# Residue replacements in a nanobody modelled against a Methanosphaera histone family protein

Target, a histone family protein from Methanosphaera sp.: MAKLPLTPLGRIIKNGGAERVSEDAKIALSELFEDVSADITQVALQNAESEGRKTLKAEDIEVAYKYLY

Starting nanobody: QVQLVESGGGLVQAGGSLRLSCAASGITVSDNAMGWYRQAPGKERELVAGIGLIFGNIYYADSVKGRFTISRDNAKNTVYLQMNSLKPEDTAVYYCAAYRLGRGGQQYWGQGTQVTVSS

A model of the two together, with the target as the first chain:
């Protein structure tokens, strides 16, 4: 179930070199981004909590990226 | 069933070294993002070191950079944390963790091993 707007995803795919983009390709990329975002957000929230913060910062995202990937 | 079993903790004097081991079963350490967390009394659990799955990024918390080294032995399905130049503030329960990407936050934990650094 796609929750991201598909038009920007189509533009991203074309900027990467695709001539044409199917609706199903945009949906697949949207679902992938949601999955990746969920993993990153969970670890980023752990990091913010460990520093006593309620606001998620860019540094938390960077820590989560480095740990997970 | 997934098990992560930490070992190598103990009592050590400041300036000393310890090597923690995390033996995994039910998962493969090369298929997961592997990490070490610690929790000192009265504090939240914090990520100390990690090895990323896809690119092999190595993360260290600022408080341990240059003193701790994370490594992985895929043949033994084991992750290590070499802790050098230990300080009393390193005193904590150390937990091995594994994160399976793409599963919406599926993270596995060991039972922990106590590290106590005396002055």
């Amino acid at each position: 179930m796609a929750k991201l707007p598909l038009t920007p995803l189509g533009r991203i795919i074309k900027n990467g070199g695709a001539e044409r983009v199917s609706e199903d390709a945009k949906i697949a990329l949207s679902e992938l981004f949601e999955d990746v975002s969920a993993d990153i957000t969970q670890v980023a929230l752990q990091n913010a909590e460990s520093e006593g913060r309620k606001t998620l910062k860019a540094e938390d995202i960077e820590v989560a990226y480095k740990y997970l990937y | 069933q997934v098990q992560l079993v930490e070992s190598g903790g103990g009592l050590v004097q400041a300036g000393g070294s310890l090597r923690l081991s995390c033996a995994a079963s039910g998962i493969t350490v090369s298929d997961n993002a592997m990490g070490w967390y610690r929790q000192a009394p009265g504090k939240e659990r914090e990520l100390v070191a990690g090895i990323g799955l896809i690119f092999g990024n190595i993360y260290y918390a600022d408080s341990v950079k240059g003193r701790f080294t994370i490594s992985r032995d895929n043949a033994k399905n084991t992750v290590y944390l070499q802790m050098n130049s230990l300080k009393p503030e390193d005193t904590a329960v150390y937990y091995c963790a594994a994160y399976r990407l793409g599963r919406g936050g599926q993270q596995y934990w060991g039972q922990g091993t106590q590290v106590t650094v005396s002055s």

The site comprises a target helix bearing Asp35, Asp39, Gln42 and Gln46, together with the target's C-terminal residues, ending in Tyr67, Leu68 and Tyr69. Of the nanobody's three binding loops (CDRs), CDR2 forms backbone hydrogen bonds with this terminus, CDR1 rests against it, and CDR3 reaches the helix. Framework residues also contact target Tyr67.

All structures and binding outcomes here are computed predictions, with no experimental measurement. Numbering is sequential along each chain and follows no antibody scheme. Every replacement is made in the binder, and each design is compared with the template, the best design up to that point.

## 1. Positions 35 and 50

Replacing glycine 35 with leucine in CDR1 and glycine 50 with threonine in CDR2 makes predicted affinity fall sharply. Both glycines lie just within reach of target Tyr67, and the variant cannot be placed reliably on the target. Crowding at either position could be responsible.

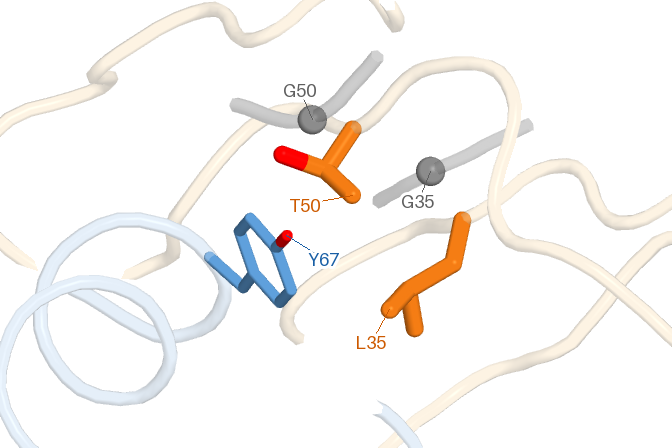
Glycine 35 to leucine and glycine 50 to threonine beside target Tyr67, with old side chains gray, new ones orange and target residues blue. Dashes in these pictures mark polar contacts in a single prediction; some don't hold up in repeat predictions, and the text doesn't count them.

## 2. Position 97

Alanine 97 to histidine in CDR3 is predicted to be advantageous, and this design becomes the template. Alanine only grazes target Tyr67, whereas histidine packs against it and forms a hydrogen bond, suggesting that the polar ring fills unused space. Binder Gly35 gains a backbone hydrogen bond to the same tyrosine, and binder Gln107 takes over from Gly105 in bonding to target Gln42.

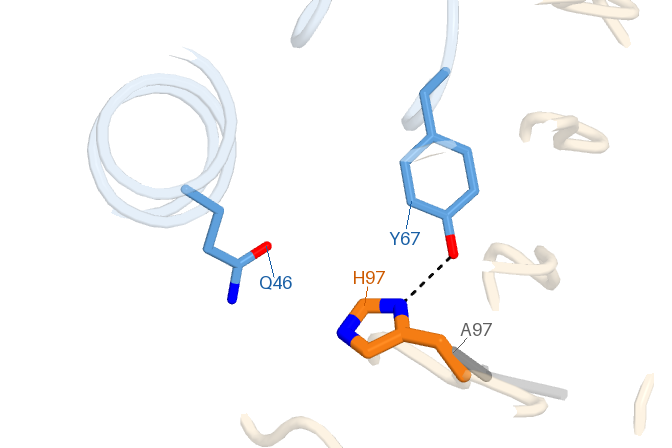
Alanine 97 to histidine, with target Gln46 and Tyr67.

## 3. Positions 35 and 99

With glycine 35 to aspartate and tyrosine 99 to methionine, the design is far inferior by the score. In the template, CDR3's Tyr99 hydrogen-bonds to target Asp39 and lies against Gln42, Val43 and Leu68. No dependable complex emerges, perhaps because methionine lacks the ring and hydroxyl, or because aspartate buries a charge.

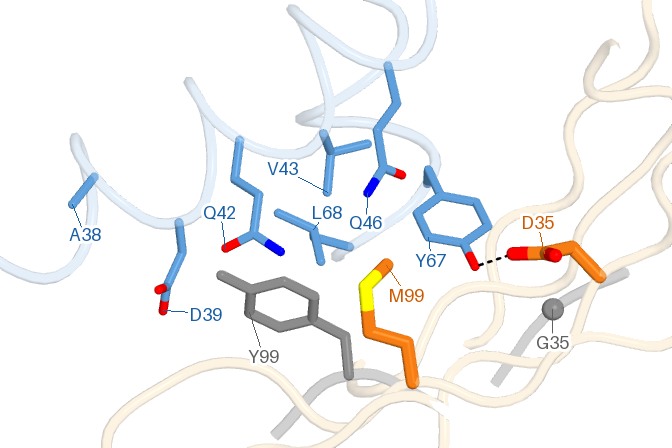
Glycine 35 to aspartate and tyrosine 99 to methionine, near target Asp39, Gln42 and Tyr67.

## 4. Position 57

Asparagine 57 to serine in CDR2 is predicted to be tolerated, with no clear gain, so the template keeps asparagine. Packing against target Tyr69 dwindles to glancing contact with Lys66 and Tyr69, which suggests that it contributes little.

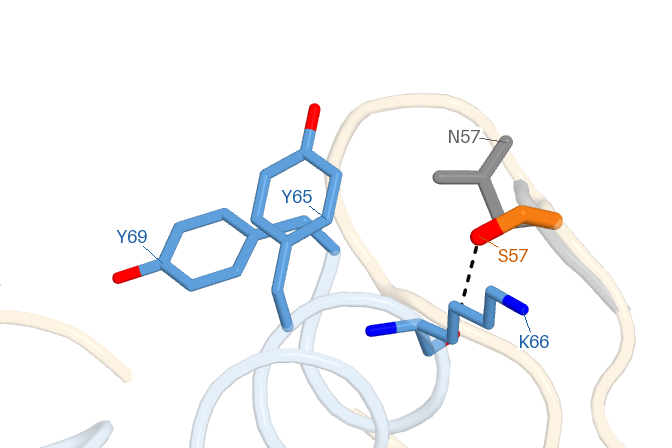
Asparagine 57 to serine, with target Tyr65, Lys66 and Tyr69.

## 5. Positions 50 and 99

Glycine 50 to aspartate, paired with tyrosine 99 to asparagine, is predicted to be severely damaging. The binding mode becomes uncertain. Asparagine is probably too short to span target Asp39 and Leu68 as tyrosine does, and aspartate may fit poorly beside target Tyr67.

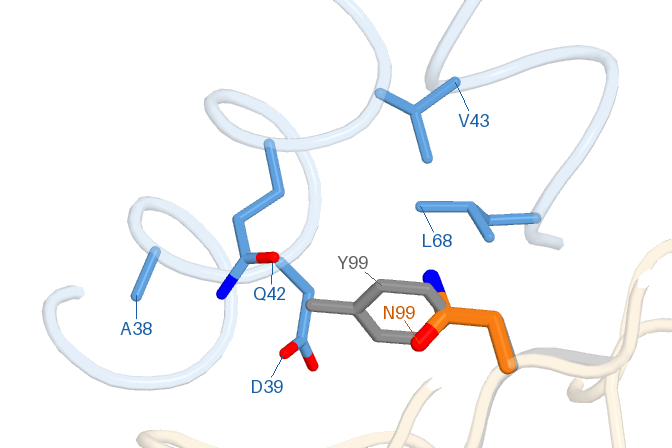
Tyrosine 99 to asparagine, overlaid on the template's pose, with target Asp39, Gln42 and Leu68.

## 6. Positions 35 and 99

When glycine 35 changes to asparagine and tyrosine 99 to arginine, predicted affinity drops steeply. Arginine could in principle pair with target Asp39, but the model settles on no trustworthy arrangement. Lost aromatic packing and crowding near target Tyr67 are both plausible causes.

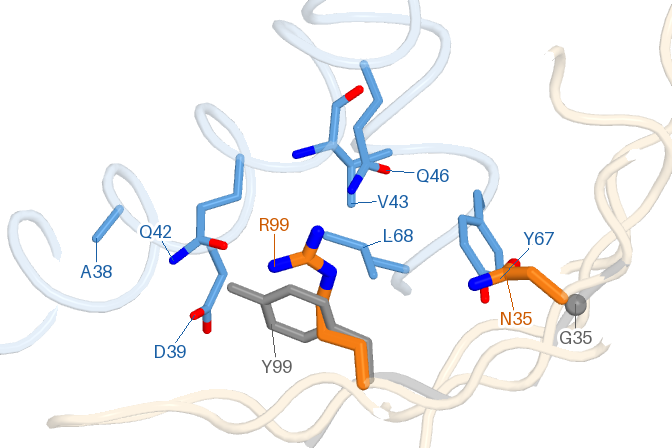
Glycine 35 to asparagine and tyrosine 99 to arginine, overlaid on the template's pose, with target Asp39 and Tyr67.

## 7. Position 52

Glycine 52 to glutamine in CDR2 makes the modelled interface deteriorate greatly. Glycine bonds backbone to backbone with target Tyr67, while glutamine bonds to the backbone of target Lys66 and Tyr69. Binder residues 53 to 55 lose their main-chain bonds to the target's terminus, so the new side chain apparently disrupts more than it supplies.

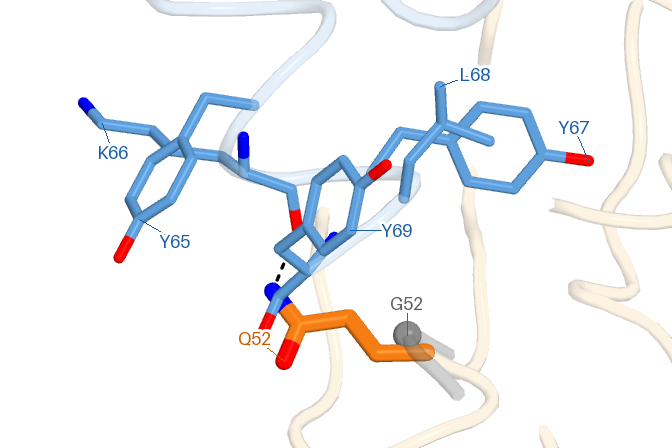
Glycine 52 to glutamine, with target Tyr65 through Tyr69.

## 8. Positions 34 and 99

Carrying methionine 34 to phenylalanine in CDR1 and tyrosine 99 to arginine, this design is predicted to bind much more weakly. Position 34 remains marginal to target Tyr67. Arginine forms a salt bridge with target Asp39 and a hydrogen bond with Gln42, but gives up packing on Val43. Charge pairing may be a poor substitute for the ring, although phenylalanine could share responsibility.

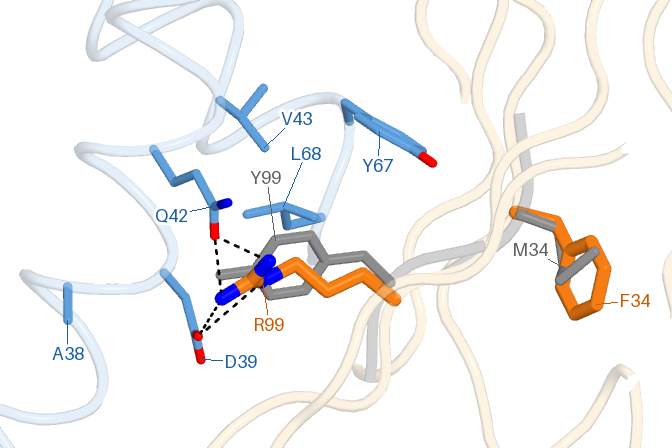
Methionine 34 to phenylalanine and tyrosine 99 to arginine, with target Asp39, Gln42, Val43 and Tyr67.

## 9. Positions 50 and 101

Glycine 50 to alanine with leucine 101 to glycine produces a large fall in predicted affinity. CDR3's Leu101 normally nestles against target Asp39, Leu68 and Tyr69, and the variant has no well-defined placement. Glycine removes that side chain and may loosen the loop, though alanine's effect cannot be separated out.

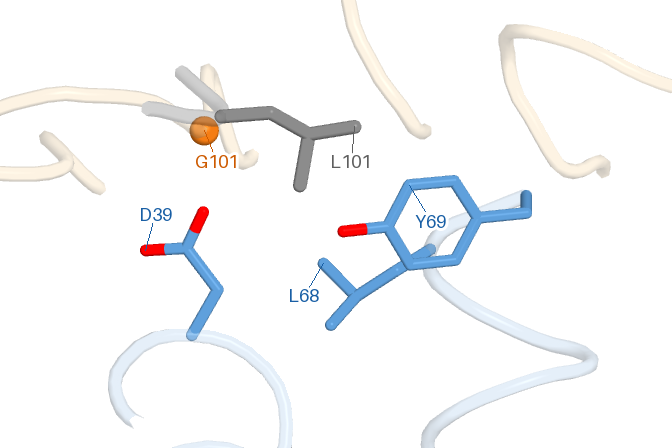
Leucine 101 to glycine, with target Asp39, Leu68 and Tyr69.

## 10. Positions 53 and 102

With leucine 53 to alanine in CDR2 and glycine 102 to arginine in CDR3, predicted affinity rises substantially, and both enter the template. Both positions keep their backbone bonds, to target Leu68 and Asp39 respectively. Arginine adds a salt bridge with target Asp35 and packing on Leu32 and Asp35. This extension along the acidic helix is a likely explanation, but neither replacement is tested alone.

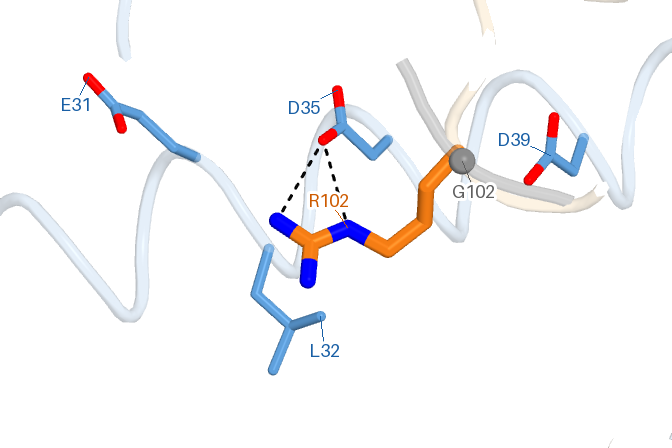
Glycine 102 to arginine, with target Leu32, Asp35 and Asp39.

## 11. Positions 50 and 59

Glycine 50 to leucine and tyrosine 59 to histidine, both in CDR2, leave the design markedly inferior by the score. Both new side chains press on target Tyr67, and position 59 leaves target Val63 and Lys66. Binder Ala33 loses its packing on that tyrosine and Gly35 its hydrogen bond, consistent with added bulk displacing the ring.

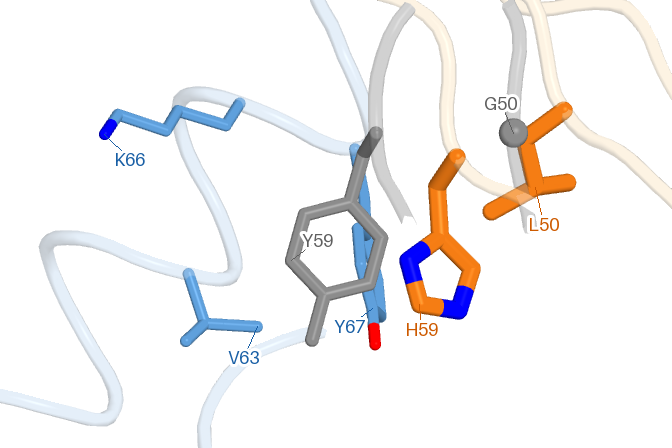
Glycine 50 to leucine and tyrosine 59 to histidine, with target Val63, Lys66 and Tyr67.

## 12. Positions 34 and 102

Methionine 34 to phenylalanine with arginine 102 to glycine is predicted to weaken binding. Phenylalanine, like methionine, scarcely reaches target Tyr67. Glycine keeps the backbone bond to target Asp39 but forfeits the salt bridge and side-chain packing. Binder Arg103 now leans on target Asp35, apparently without compensating fully.

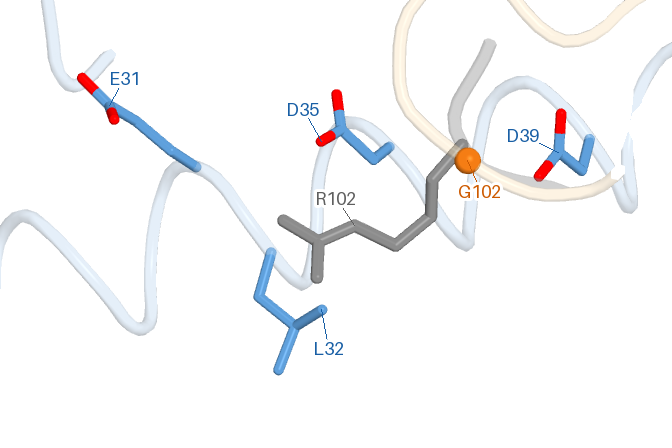
Arginine 102 to glycine, with target Leu32, Asp35 and Asp39.

## 13. Position 35

Glycine 35 to tyrosine is predicted to be highly damaging on its own. Tyrosine bonds to the backbone of target Tyr67, but binder Ala33 and Tyr37 stop packing on that residue, and Tyr37 loses its bond to target Gln46. Together with the earlier replacements here, this suggests that glycine leaves room the target needs.

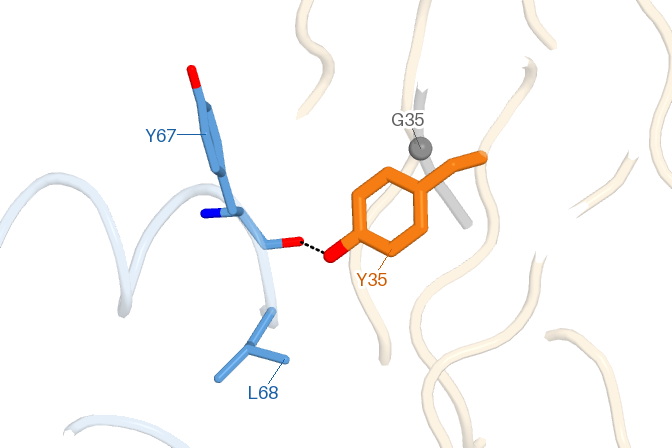
Glycine 35 to tyrosine, with target Tyr67 and Leu68.

## 14. Positions 50 and 102

After glycine 50 to leucine and arginine 102 to tryptophan, the modelled interface deteriorates severely. No credible complex is found. Tryptophan cannot form the salt bridge to target Asp35, and leucine may again crowd target Tyr67.

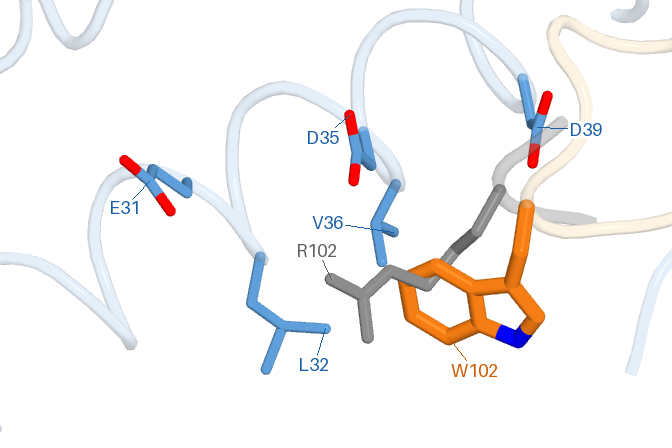
Arginine 102 to tryptophan, with target Leu32, Asp35, Val36 and Asp39.

## 15. Position 57

Asparagine 57 to tyrosine leaves predicted affinity essentially unchanged and is not carried forward. The ring retains contact with target Tyr69 and adds Tyr65. Since serine is also neutral, side-chain size seems to matter little here.

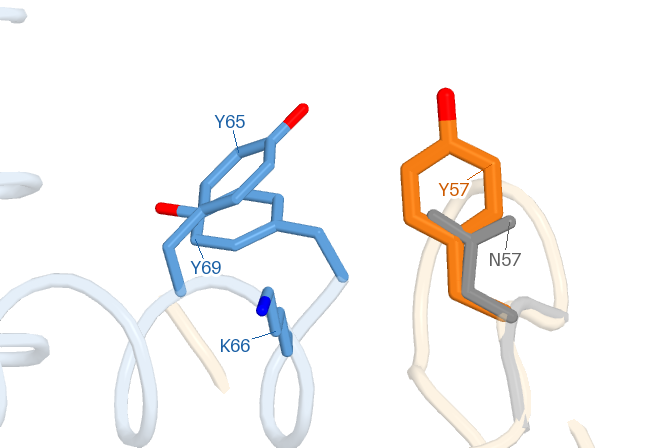
Asparagine 57 to tyrosine, with target Tyr65, Lys66 and Tyr69.

## 16. Position 101

Leucine 101 to phenylalanine gives a design predicted to bind far more weakly. The ring still meets target Asp39, Leu68 and Tyr69, but neighbouring binder Arg102 loses its packing and its salt bridge to target Asp35. The larger residue may shift the loop and draw the arginine away.

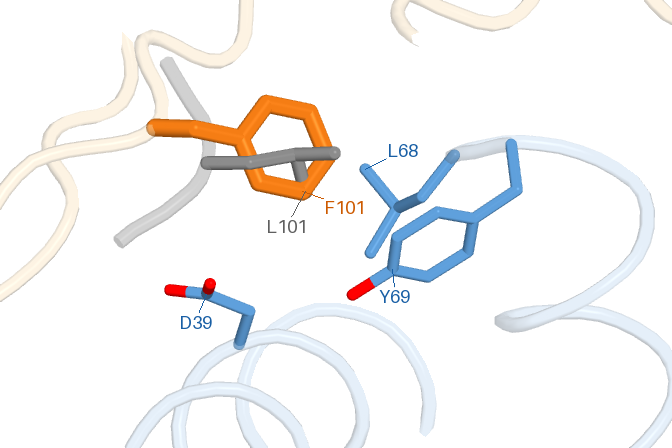
Leucine 101 to phenylalanine, with target Asp39, Leu68 and Tyr69.

## 17. Positions 35 and 57

Glycine 35 to lysine with asparagine 57 to phenylalanine lowers predicted affinity greatly. Phenylalanine covers target Tyr65, Lys66 and Tyr69, but lysine finds no stable partner, and binder Ala33 and Tyr37 again release target Tyr67. The resemblance to design 13 points to position 35 as the likelier cause.

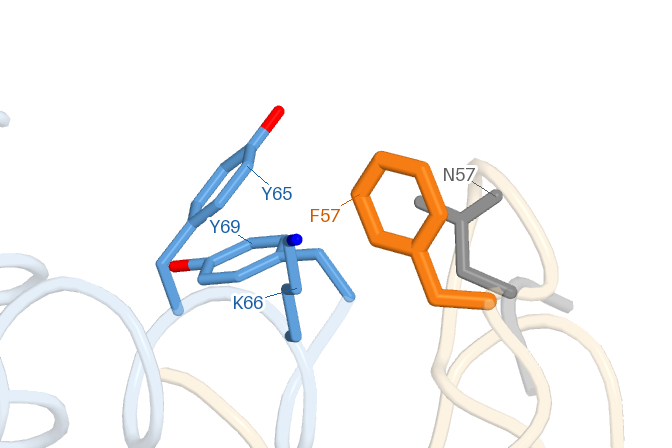
Asparagine 57 to phenylalanine, with target Tyr65, Lys66 and Tyr69.

## 18. Positions 56 and 102

Combining glycine 56 to leucine in CDR2 with arginine 102 to tryptophan is inferior by the score. The backbone bonds to target Tyr69 and Asp39 persist. Tryptophan rests on target Val36 instead of Leu32 and Asp35, so the missing salt bridge may explain the decline, though leucine could contribute.

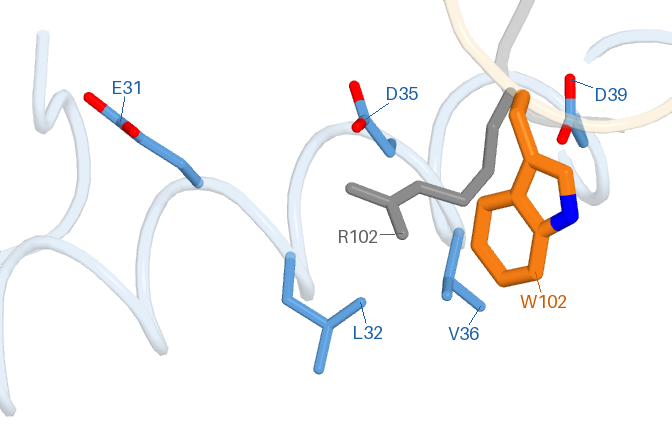
Arginine 102 to tryptophan, with target Leu32, Asp35, Val36 and Asp39.

## Final design

Design 10 is the best overall: QVQLVESGGGLVQAGGSLRLSCAASGITVSDNAMGWYRQAPGKERELVAGIGAIFGNIYYADSVKGRFTISRDNAKNTVYLQMNSLKPEDTAVYYCHAYRLRRGGQQYWGQGTQVTVSS

It carries alanine 97 to histidine, leucine 53 to alanine and glycine 102 to arginine. Its interface is modelled with confidence, and it is predicted to bind much more tightly than the starting nanobody.

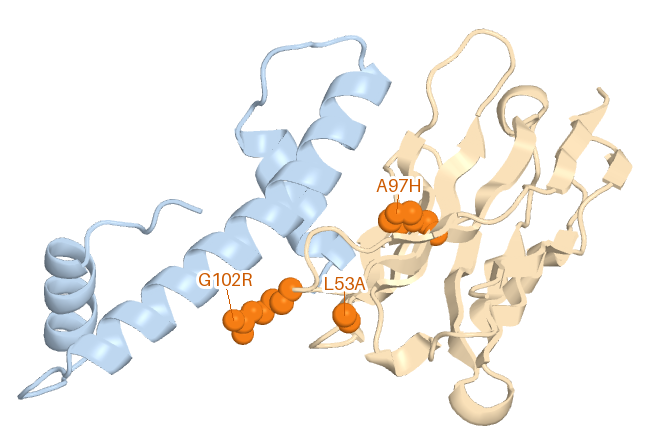
The final complex, with the target pale blue, the binder pale orange and side chains that differ from the start as orange spheres.

## What the target asks of a binder

The predictions favor an uncrowded pocket for target Tyr67, lined by binder Ala33, Tyr37 and Leu47, with a hydrogen-bonding histidine at 97. Glycine is preferred at binder positions 35 and 50, although 50 is only ever changed alongside another residue. Binder Gly52 appears to preserve CDR2's backbone pairing with the target's terminus, while position 57 accepts serine or tyrosine.

Along the helix, the predictions favor three CDR3 side chains: tyrosine at 99 to pack and bond to target Asp39, leucine at 101 against the terminus, and arginine at 102 to reach target Asp35. The evidence for 99 and 102 comes from paired replacements. The models argue against adding side chains at binder positions 35, 50 or 52, enlarging 101 to phenylalanine, and giving up the ring at 99 or the positive charge at 102.